Student: The target is a GYD domain-containing protein from Chloroflexota: MKHMAILTHGPETCAAAIAEIGDKANSALAQLEVGSEKNGVTIEGFWVDPPGHQFYLLADAPNAHAVSQLTVELQLFHWNTVDIHAVITVEEARSLIAH

The starting minibinder is: GAEEYLKKAAEAKDGEEAAFFLSKAFSVILDKGSFSEDDVDAFLEAARRLLNIARNSSGVARRIAAYLLKLALQELRQMGEYDLLSKVEEILSQ

Predicted starting complex, target first:
Amino acid sequence: MKHMAILTHGPETCAAAIAEIGDKANSALAQLEVGSEKNGVTIEGFWVDPPGHQFYLLADAPNAHAVSQLTVELQLFHWNTVDIHAVITVEEARSLIAH
Amino acid sequence: GAEEYLKKAAEAKDGEEAAFFLSKAFSVILDKGSFSEDDVDAFLEAARRLLNIARNSSGVARRIAAYLLKLALQELRQMGEYDLLSKVEEILSQ
Repeated sequence: MKHMAILTHGPETCAAAIAEIGDKANSALAQLEVGSEKNGVTIEGFWVDPPGHQFYLLADAPNAHAVSQLTVELQLFHWNTVDIHAVITVEEARSLIAH
Repeated sequence: GAEEYLKKAAEAKDGEEAAFFLSKAFSVILDKGSFSEDDVDAFLEAARRLLNIARNSSGVARRIAAYLLKLALQELRQMGEYDLLSKVEEILSQ
């Protein structure tokens, strides 16, 4: 099932502002493939909105806990508020209401 | 299965590690698609332990435990598991 994880931080806790946070962000990116495989997660997209201080992670996973476990293991949870939503495509949603 | 992760959580070095293993217990149970009485009991035990972490910890461990409880409620609602959802909500209200 697809999940959209939205990770939000403040400007004062941003990778650009704090070297320790920058190191965590770089480590997360370096560990992303191994961490996703370990947690049964397939990364379908990972985007950043630098002015908005947000990351967007689109992941296929058995449940939202697998995605949450990935964010904790990569130490993204430690400097971001994490919000995970199970999602379907618009096309999938149209199929549910088709007759 | 879930009992293995409940044991690992009890042996954890800190609240962050305990919450991580309690989340693993949730994952294993939710992946089954149908819940035995033992699965319900394990789910409720994991929820009670996460609540204890959320109330008695600070920093990241508190935030992880609180979010995992919120996430568990969200997932149960999405699955239509309203009986288990009500039981978890009852735990959280105490």

Tutor: Every structure and outcome here is a computed prediction, with no experimental confirmation.

Student: Before I order Phe26Tyr + Leu68Gln + Leu71Met + Glu75Met, does it hurt binding? Binder Phe26, Leu71 and Glu75 pack against the target's His65, which Leu68 grazes. Glu75 also hydrogen-bonds to target His65 and Ala64.

Tutor: Yes, predicted binding suffers badly, and no reliable complex emerges. Methionine cannot replace Glu75's hydrogen bonds, which may matter, but four simultaneous swaps obscure the cause. The starting design remains the current lead.

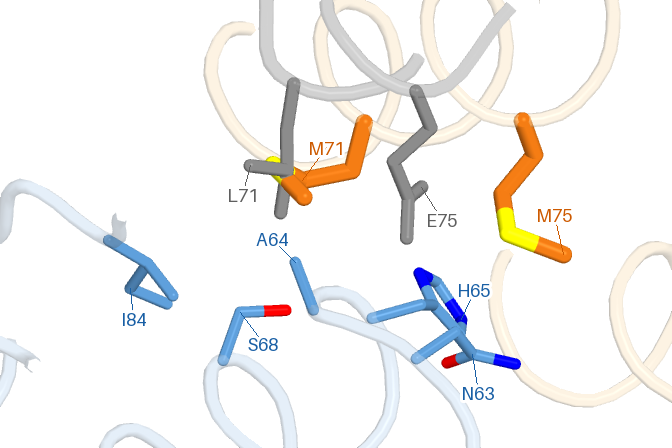
Leu71Met and Glu75Met near target Ala64 and His65, with old side chains gray, new ones orange and target residues blue. Dashes in these pictures mark polar contacts in a single prediction; the text counts only contacts that most of the models share.

Student: Binder Phe20 lies against target Gln69 and Glu73, while Gln74 just brushes target Ile84. How would Phe20Leu + Gln74Arg fare?

Tutor: Likely better, so it becomes the current lead. Leu20 packs against target Gln69 and the hydrophobic Val72. Arg74 forms a salt bridge with target Asp83 and a hydrogen bond to Ile84's backbone. Either swap could be responsible.

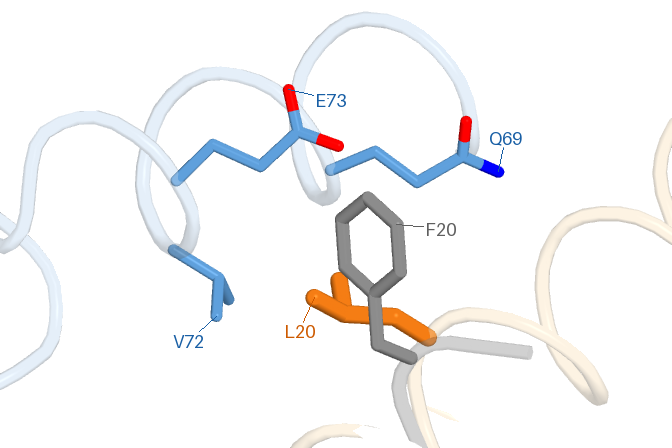
Phe20Leu beside target Gln69, Val72 and Glu73.

Student: Evaluate Tyr67Arg. The binder's tyrosine covers target Phe77, Val82 and Asp83 and hydrogen-bonds to Ile84's backbone.

Tutor: It probably underperforms the current lead. Arginine keeps the Phe77 contact but turns toward target Asn80 and Thr81. Its new hydrogen bonds apparently cannot make up for the ring's packing and the bond to Ile84.

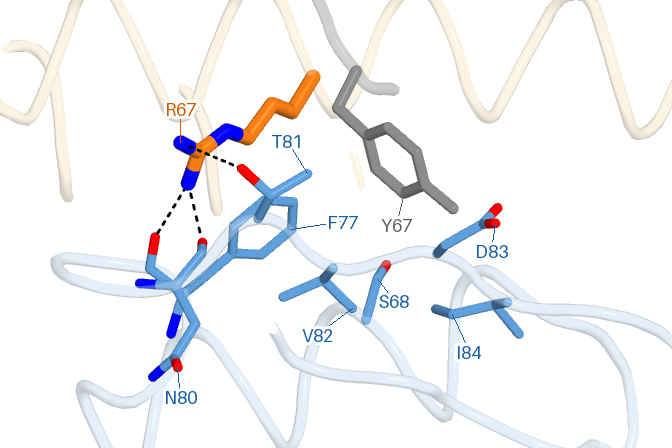
Tyr67Arg with target Phe77 and Asn80 through Ile84.

Student: With those same tyrosine contacts at stake, is Tyr67Gln a stronger binder or a weaker one?

Tutor: A weaker one, by prediction. Glutamine touches target Phe77 and Thr81 and bonds to Val82's backbone, but loses Ile84. Again, a flexible polar chain seems a poor substitute for a broad ring.

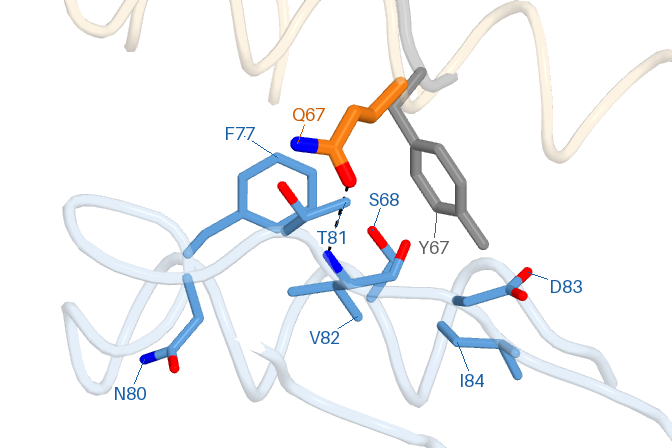
Tyr67Gln with target Phe77, Thr81, Val82 and Ile84.

Student: Does Ser27Phe + Val60His + Ile64Phe + Leu71Arg weaken binding? Binder Ser27 hydrogen-bonds to target Asn63 and Gln69. Val60 rests on target His78, Ile64 on Val72 and Phe77, and Leu71 on Ala64 and His65.

Tutor: Yes, it is predicted to be far weaker, with no trustworthy binding arrangement. Every replacement is larger, so crowding is plausible, though I cannot single one out.

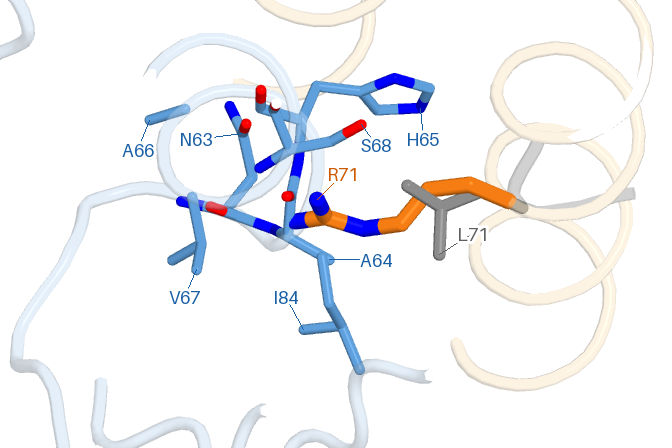
Leu71Arg, overlaid on the earlier design's pose, near target Ala64 and His65.

Student: Before I order Ser27Asn, does changing that serine's link to target Asn63 and Gln69 hurt?

Tutor: Yes, modelled binding suffers. Asparagine keeps both hydrogen-bond partners and adds packing against target Asn63 and His65, so the contacts don't explain the decline.

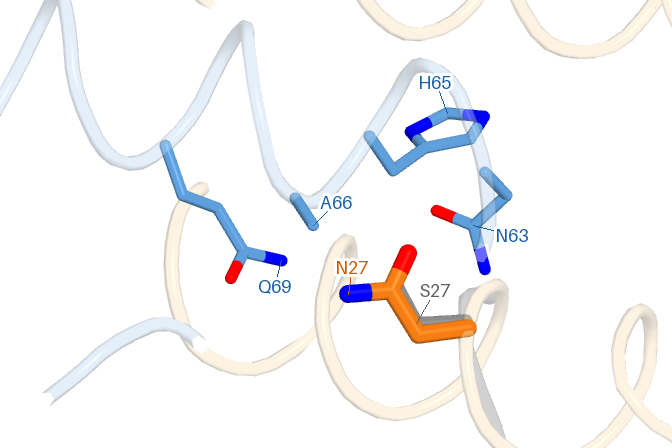
Ser27Asn among target Asn63, His65 and Gln69.

Student: Binder Ser23 hydrogen-bonds to target His65 and Gln69. Arg63 lies on target Phe77 and bonds to the backbone of Phe77 and His78. How would Ser23His + Arg63Phe fare?

Tutor: Likely far worse than the current lead, and its placement is uncertain. Histidine may not fit the serine's space, and phenylalanine cannot donate arginine's hydrogen bonds. Either could contribute.

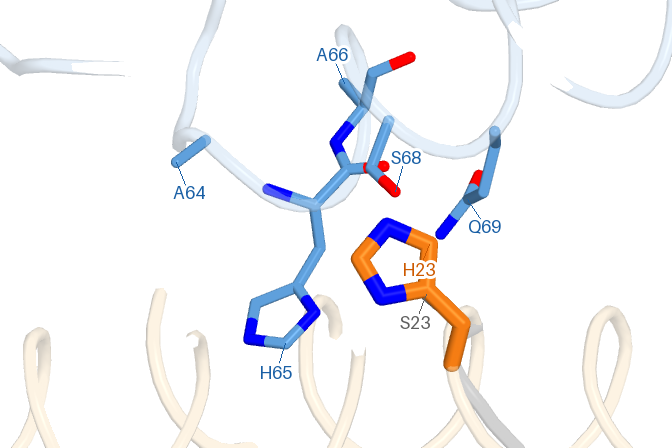
Ser23His, overlaid on the earlier design's pose, beside target His65 and Gln69.

Student: Evaluate Tyr67Ile, at the binder position spanning target Phe77 and Val82 to Ile84.

Tutor: It probably falls far below the current lead, with no dependable complex predicted. Hydrophobicity alone seems insufficient. Together with the arginine and glutamine mutants, this suggests the site wants tyrosine's combination of reach, flat ring and hydroxyl.

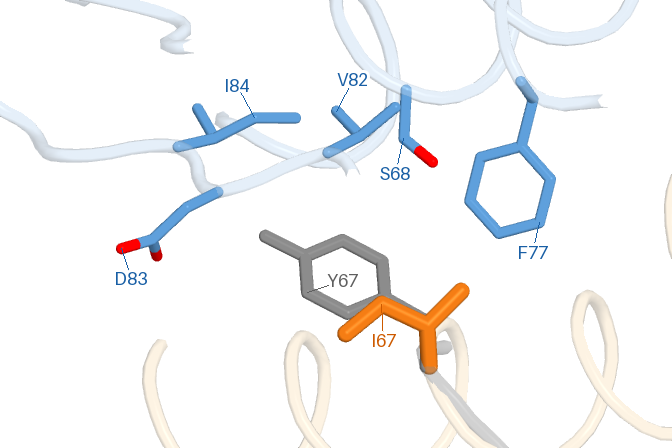
Tyr67Ile near target Phe77, Val82 and Ile84.

Student: Binder Gln78 hardly reaches target Ala86. Is Gln78Arg stronger or weaker?

Tutor: Stronger in the prediction, and it becomes the current lead. Arg78 packs against target Met1, so its longer chain probably extends the interface.

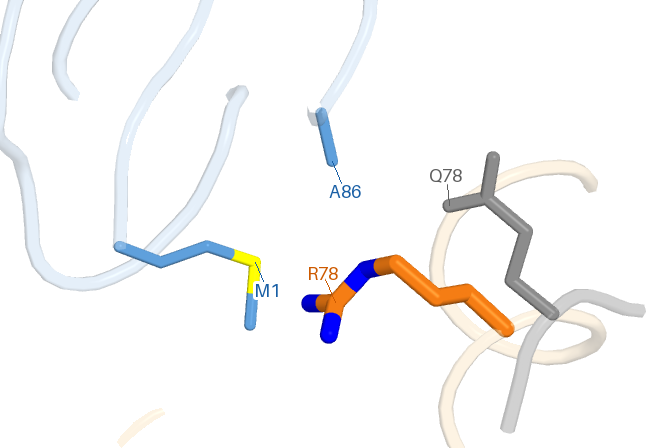
Gln78Arg with target Met1 and Ala86.

Student: Binder Glu16 packs and hydrogen-bonds with target His78, and Ile64 sits on target Val72 and Phe77. Does Glu16Asp + Ile64Val weaken binding?

Tutor: Yes, expected binding is much weaker. Each side chain loses one carbon. Val64 keeps both partners, whereas Asp16 scarcely reaches His78. That makes lost reach at position 16 the likelier cause, though neither swap appears alone.

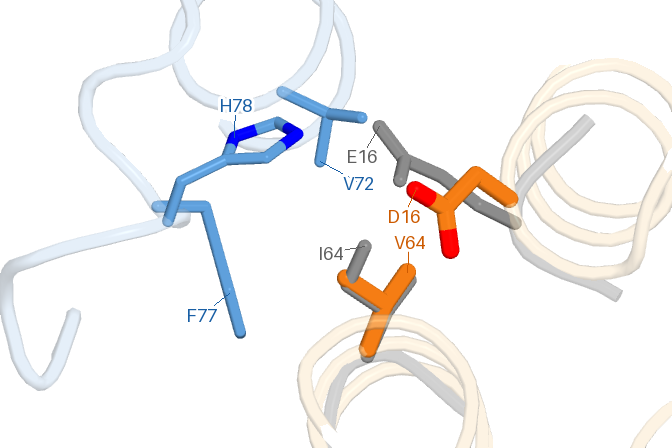
Ile64Val and Glu16Asp facing target Val72, Phe77 and His78.

Student: Before I order Leu30Glu, does it hurt? The binder's leucine only skims target Asn63 and His65.

Tutor: No, it is actually predicted to help, giving us a new current lead. Glu30 hydrogen-bonds to His65, although binder Ser23 loses its own bond there. A carboxylate may suit that histidine well.

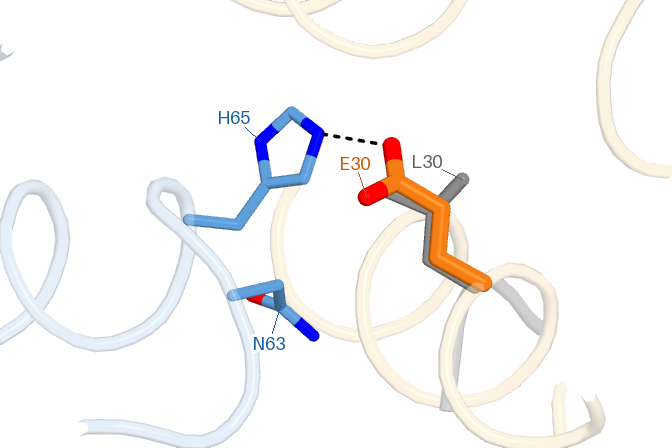
Leu30Glu beside target Asn63 and His65.

Student: How would Ser27Asn + Asp31Glu + Tyr67Glu + Arg74Gln fare? Binder Ser27 bonds to target Asn63, and Asp31 grazes Pro62 and Asn63. Tyr67 spans target Phe77 to Ile84, and Arg74 holds Asp83 and Ile84.

Tutor: Likely far worse. Glu31 gains packing on target Pro62, but Glu67 retains only Phe77, and Gln74 keeps the Ile84 bond without the salt bridge. Single swaps at 27 and 67 already fared worse, so several losses may add up.

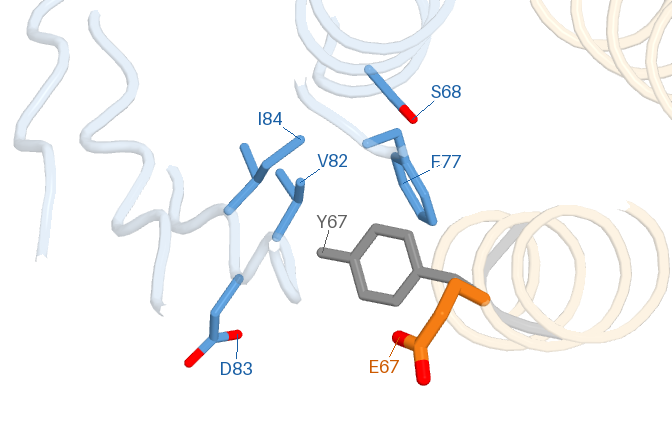
Tyr67Glu near target Phe77, Val82 and Ile84.

Student: Evaluate Lys24Tyr + Asp31Gly + Arg63Lys + Arg78Asp. Binder Lys24 touches target Gln69 and pairs with Glu73, and Asp31 skims Pro62 and Asn63. Arg63 bonds to the target's backbone at Phe77 and His78, and Arg78 rests on Met1.

Tutor: It probably underperforms badly, and no convincing complex forms. Giving up a salt bridge, two arginines and some helix stability through glycine could all contribute.

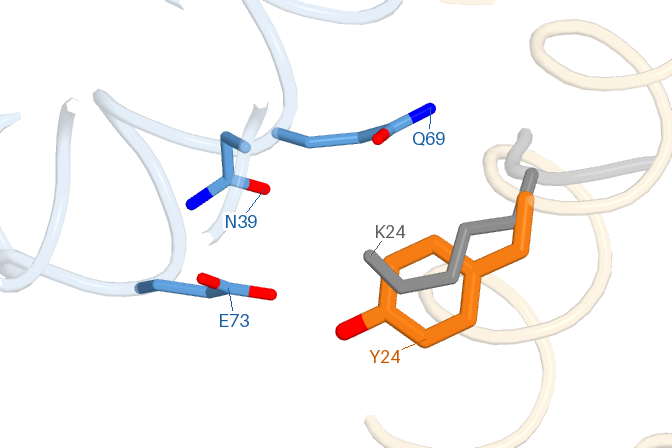
Lys24Tyr, overlaid on the earlier design's pose, near target Asn39, Gln69 and Glu73.

Student: Is Glu30Leu + Leu68Asp + Ala72Ser + Gly80Lys stronger or weaker? Binder Glu30 bonds to target His65, Leu68 brushes His65 and Ser68, and Ala72 grazes His65. Gly80, in a loop, has no lasting target contact.

Tutor: Stronger, as modelled, and all four swaps enter the current lead. The restored Leu30 gives up its bond, but Asp68 now hydrogen-bonds and packs with His65. Ser72 still only grazes it, and Lys80 makes no stable contact. Elsewhere, binder Lys24, Arg63 and Tyr67 gain bonds to target Asn39, Asn80 and Val82, respectively, while a few other contacts fade. Moving the carboxylate may explain the gain, but no mutant isolates that.

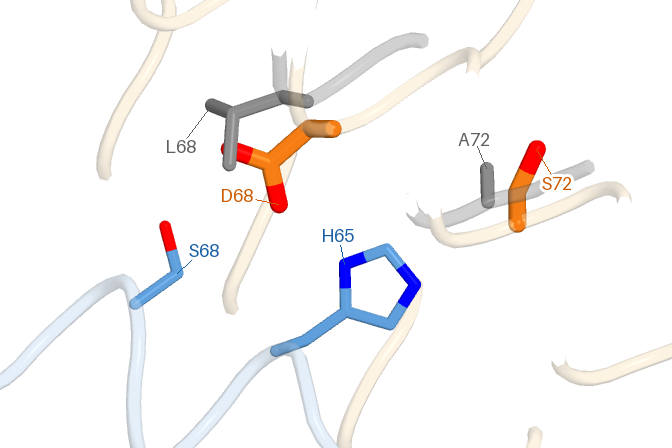
Leu68Asp and Ala72Ser near target His65 and Ser68.

Student: Binder Lys7, in the first helix, has no persistent target contact. Does Lys7Arg weaken binding?

Tutor: No, predicted binding is essentially unchanged. Arginine keeps the charge and likewise stays off the interface, so the current lead stands.

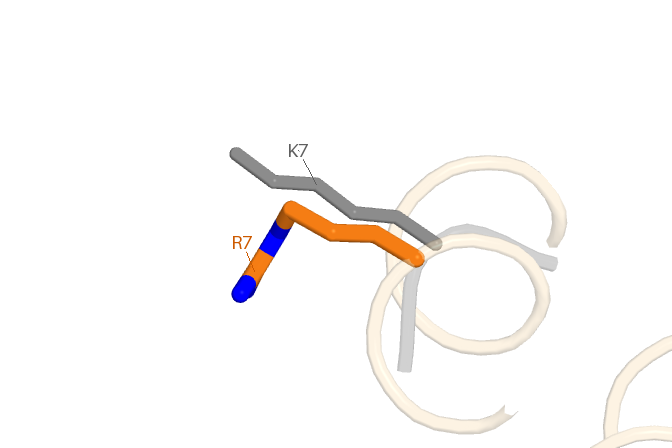
Lys7Arg, with no target residue close enough to draw.

Student: Before I order Asn52Ser, does it hurt? That binder asparagine, in the third helix, also lacks a regular target partner.

Tutor: No, it is computed to be about neutral, and we keep Asn52. Serine finds no partner either. Binder Tyr67 loses its bond to target Val82, apparently at little cost.

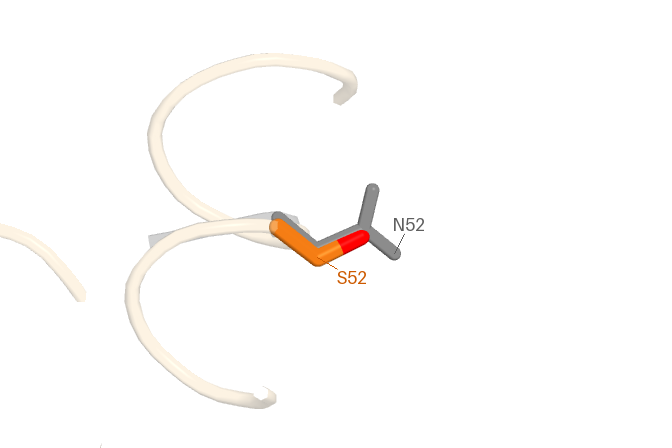
Asn52Ser, with no target residue near enough to show.

Student: Binder Leu20 nestles against target Gln69, Val72 and Glu73. How would Leu20Tyr fare?

Tutor: Likely worse than the current lead. Tyrosine gains a hydrogen bond to Glu73, but binder Lys24 loses its salt bridge there, and Glu16 loses packing on target His78. The larger ring may disturb its neighbours.

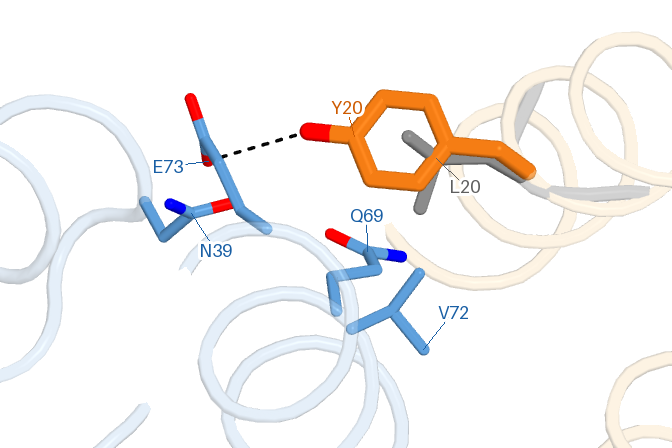
Leu20Tyr among target Gln69, Val72 and Glu73.

Student: Which design comes out best overall?

Tutor: The one carrying Phe20Leu + Leu68Asp + Ala72Ser + Arg74 and Arg78 in place of glutamines, along with Gly80Lys. It has a confidently modelled interface and is predicted to bind far better than the start: GAEEYLKKAAEAKDGEEAALFLSKAFSVILDKGSFSEDDVDAFLEAARRLLNIARNSSGVARRIAAYDLKLSLRELRRMKEYDLLSKVEEILSQ

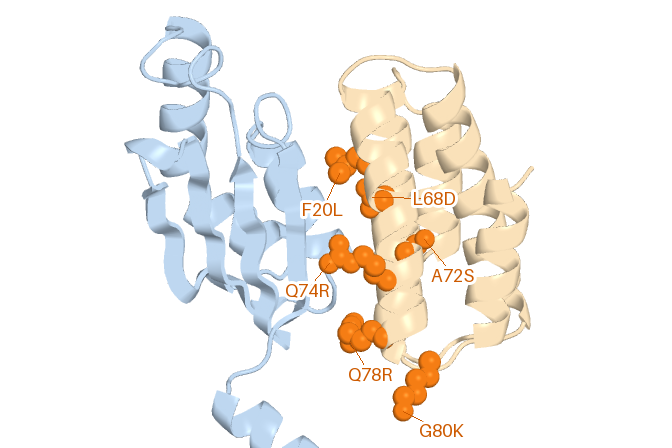
The final complex, with the target pale blue, the binder pale orange and side chains that differ from the start as orange spheres.

Student: What does this target want from a binder?

Tutor: The predictions favor an interface built on the binder's second and fourth helices. Tyr67 has the clearest support, packing on target Phe77, Val82 and Ile84 while bonding to their strand's backbone. Around it, they favor aliphatic Leu20 and Ile64 at target Val72, Val60 at His78, and Leu71 at Ala64 and His65, with Phe26 also against His65.

Among polar positions, they favor a carboxylate beside target His65, here Asp68, a glutamate at 16 long enough for His78, and small serines at 23 and 27 facing Gln69 and Asn63. Long basic chains complete the interface: Lys24 at target Glu73, Arg63 at Phe77 and Asn80, Arg74 at Ile84, and Arg78 at Met1. Many of these were only changed in groups, so their individual importance is less certain.

The predictions argue against replacing Tyr67, enlarging Ser27 or putting tyrosine at 20, and more tentatively against shortening Glu16 or adding bulk at several packed positions together. Conservative swaps away from the interface appear to offer little.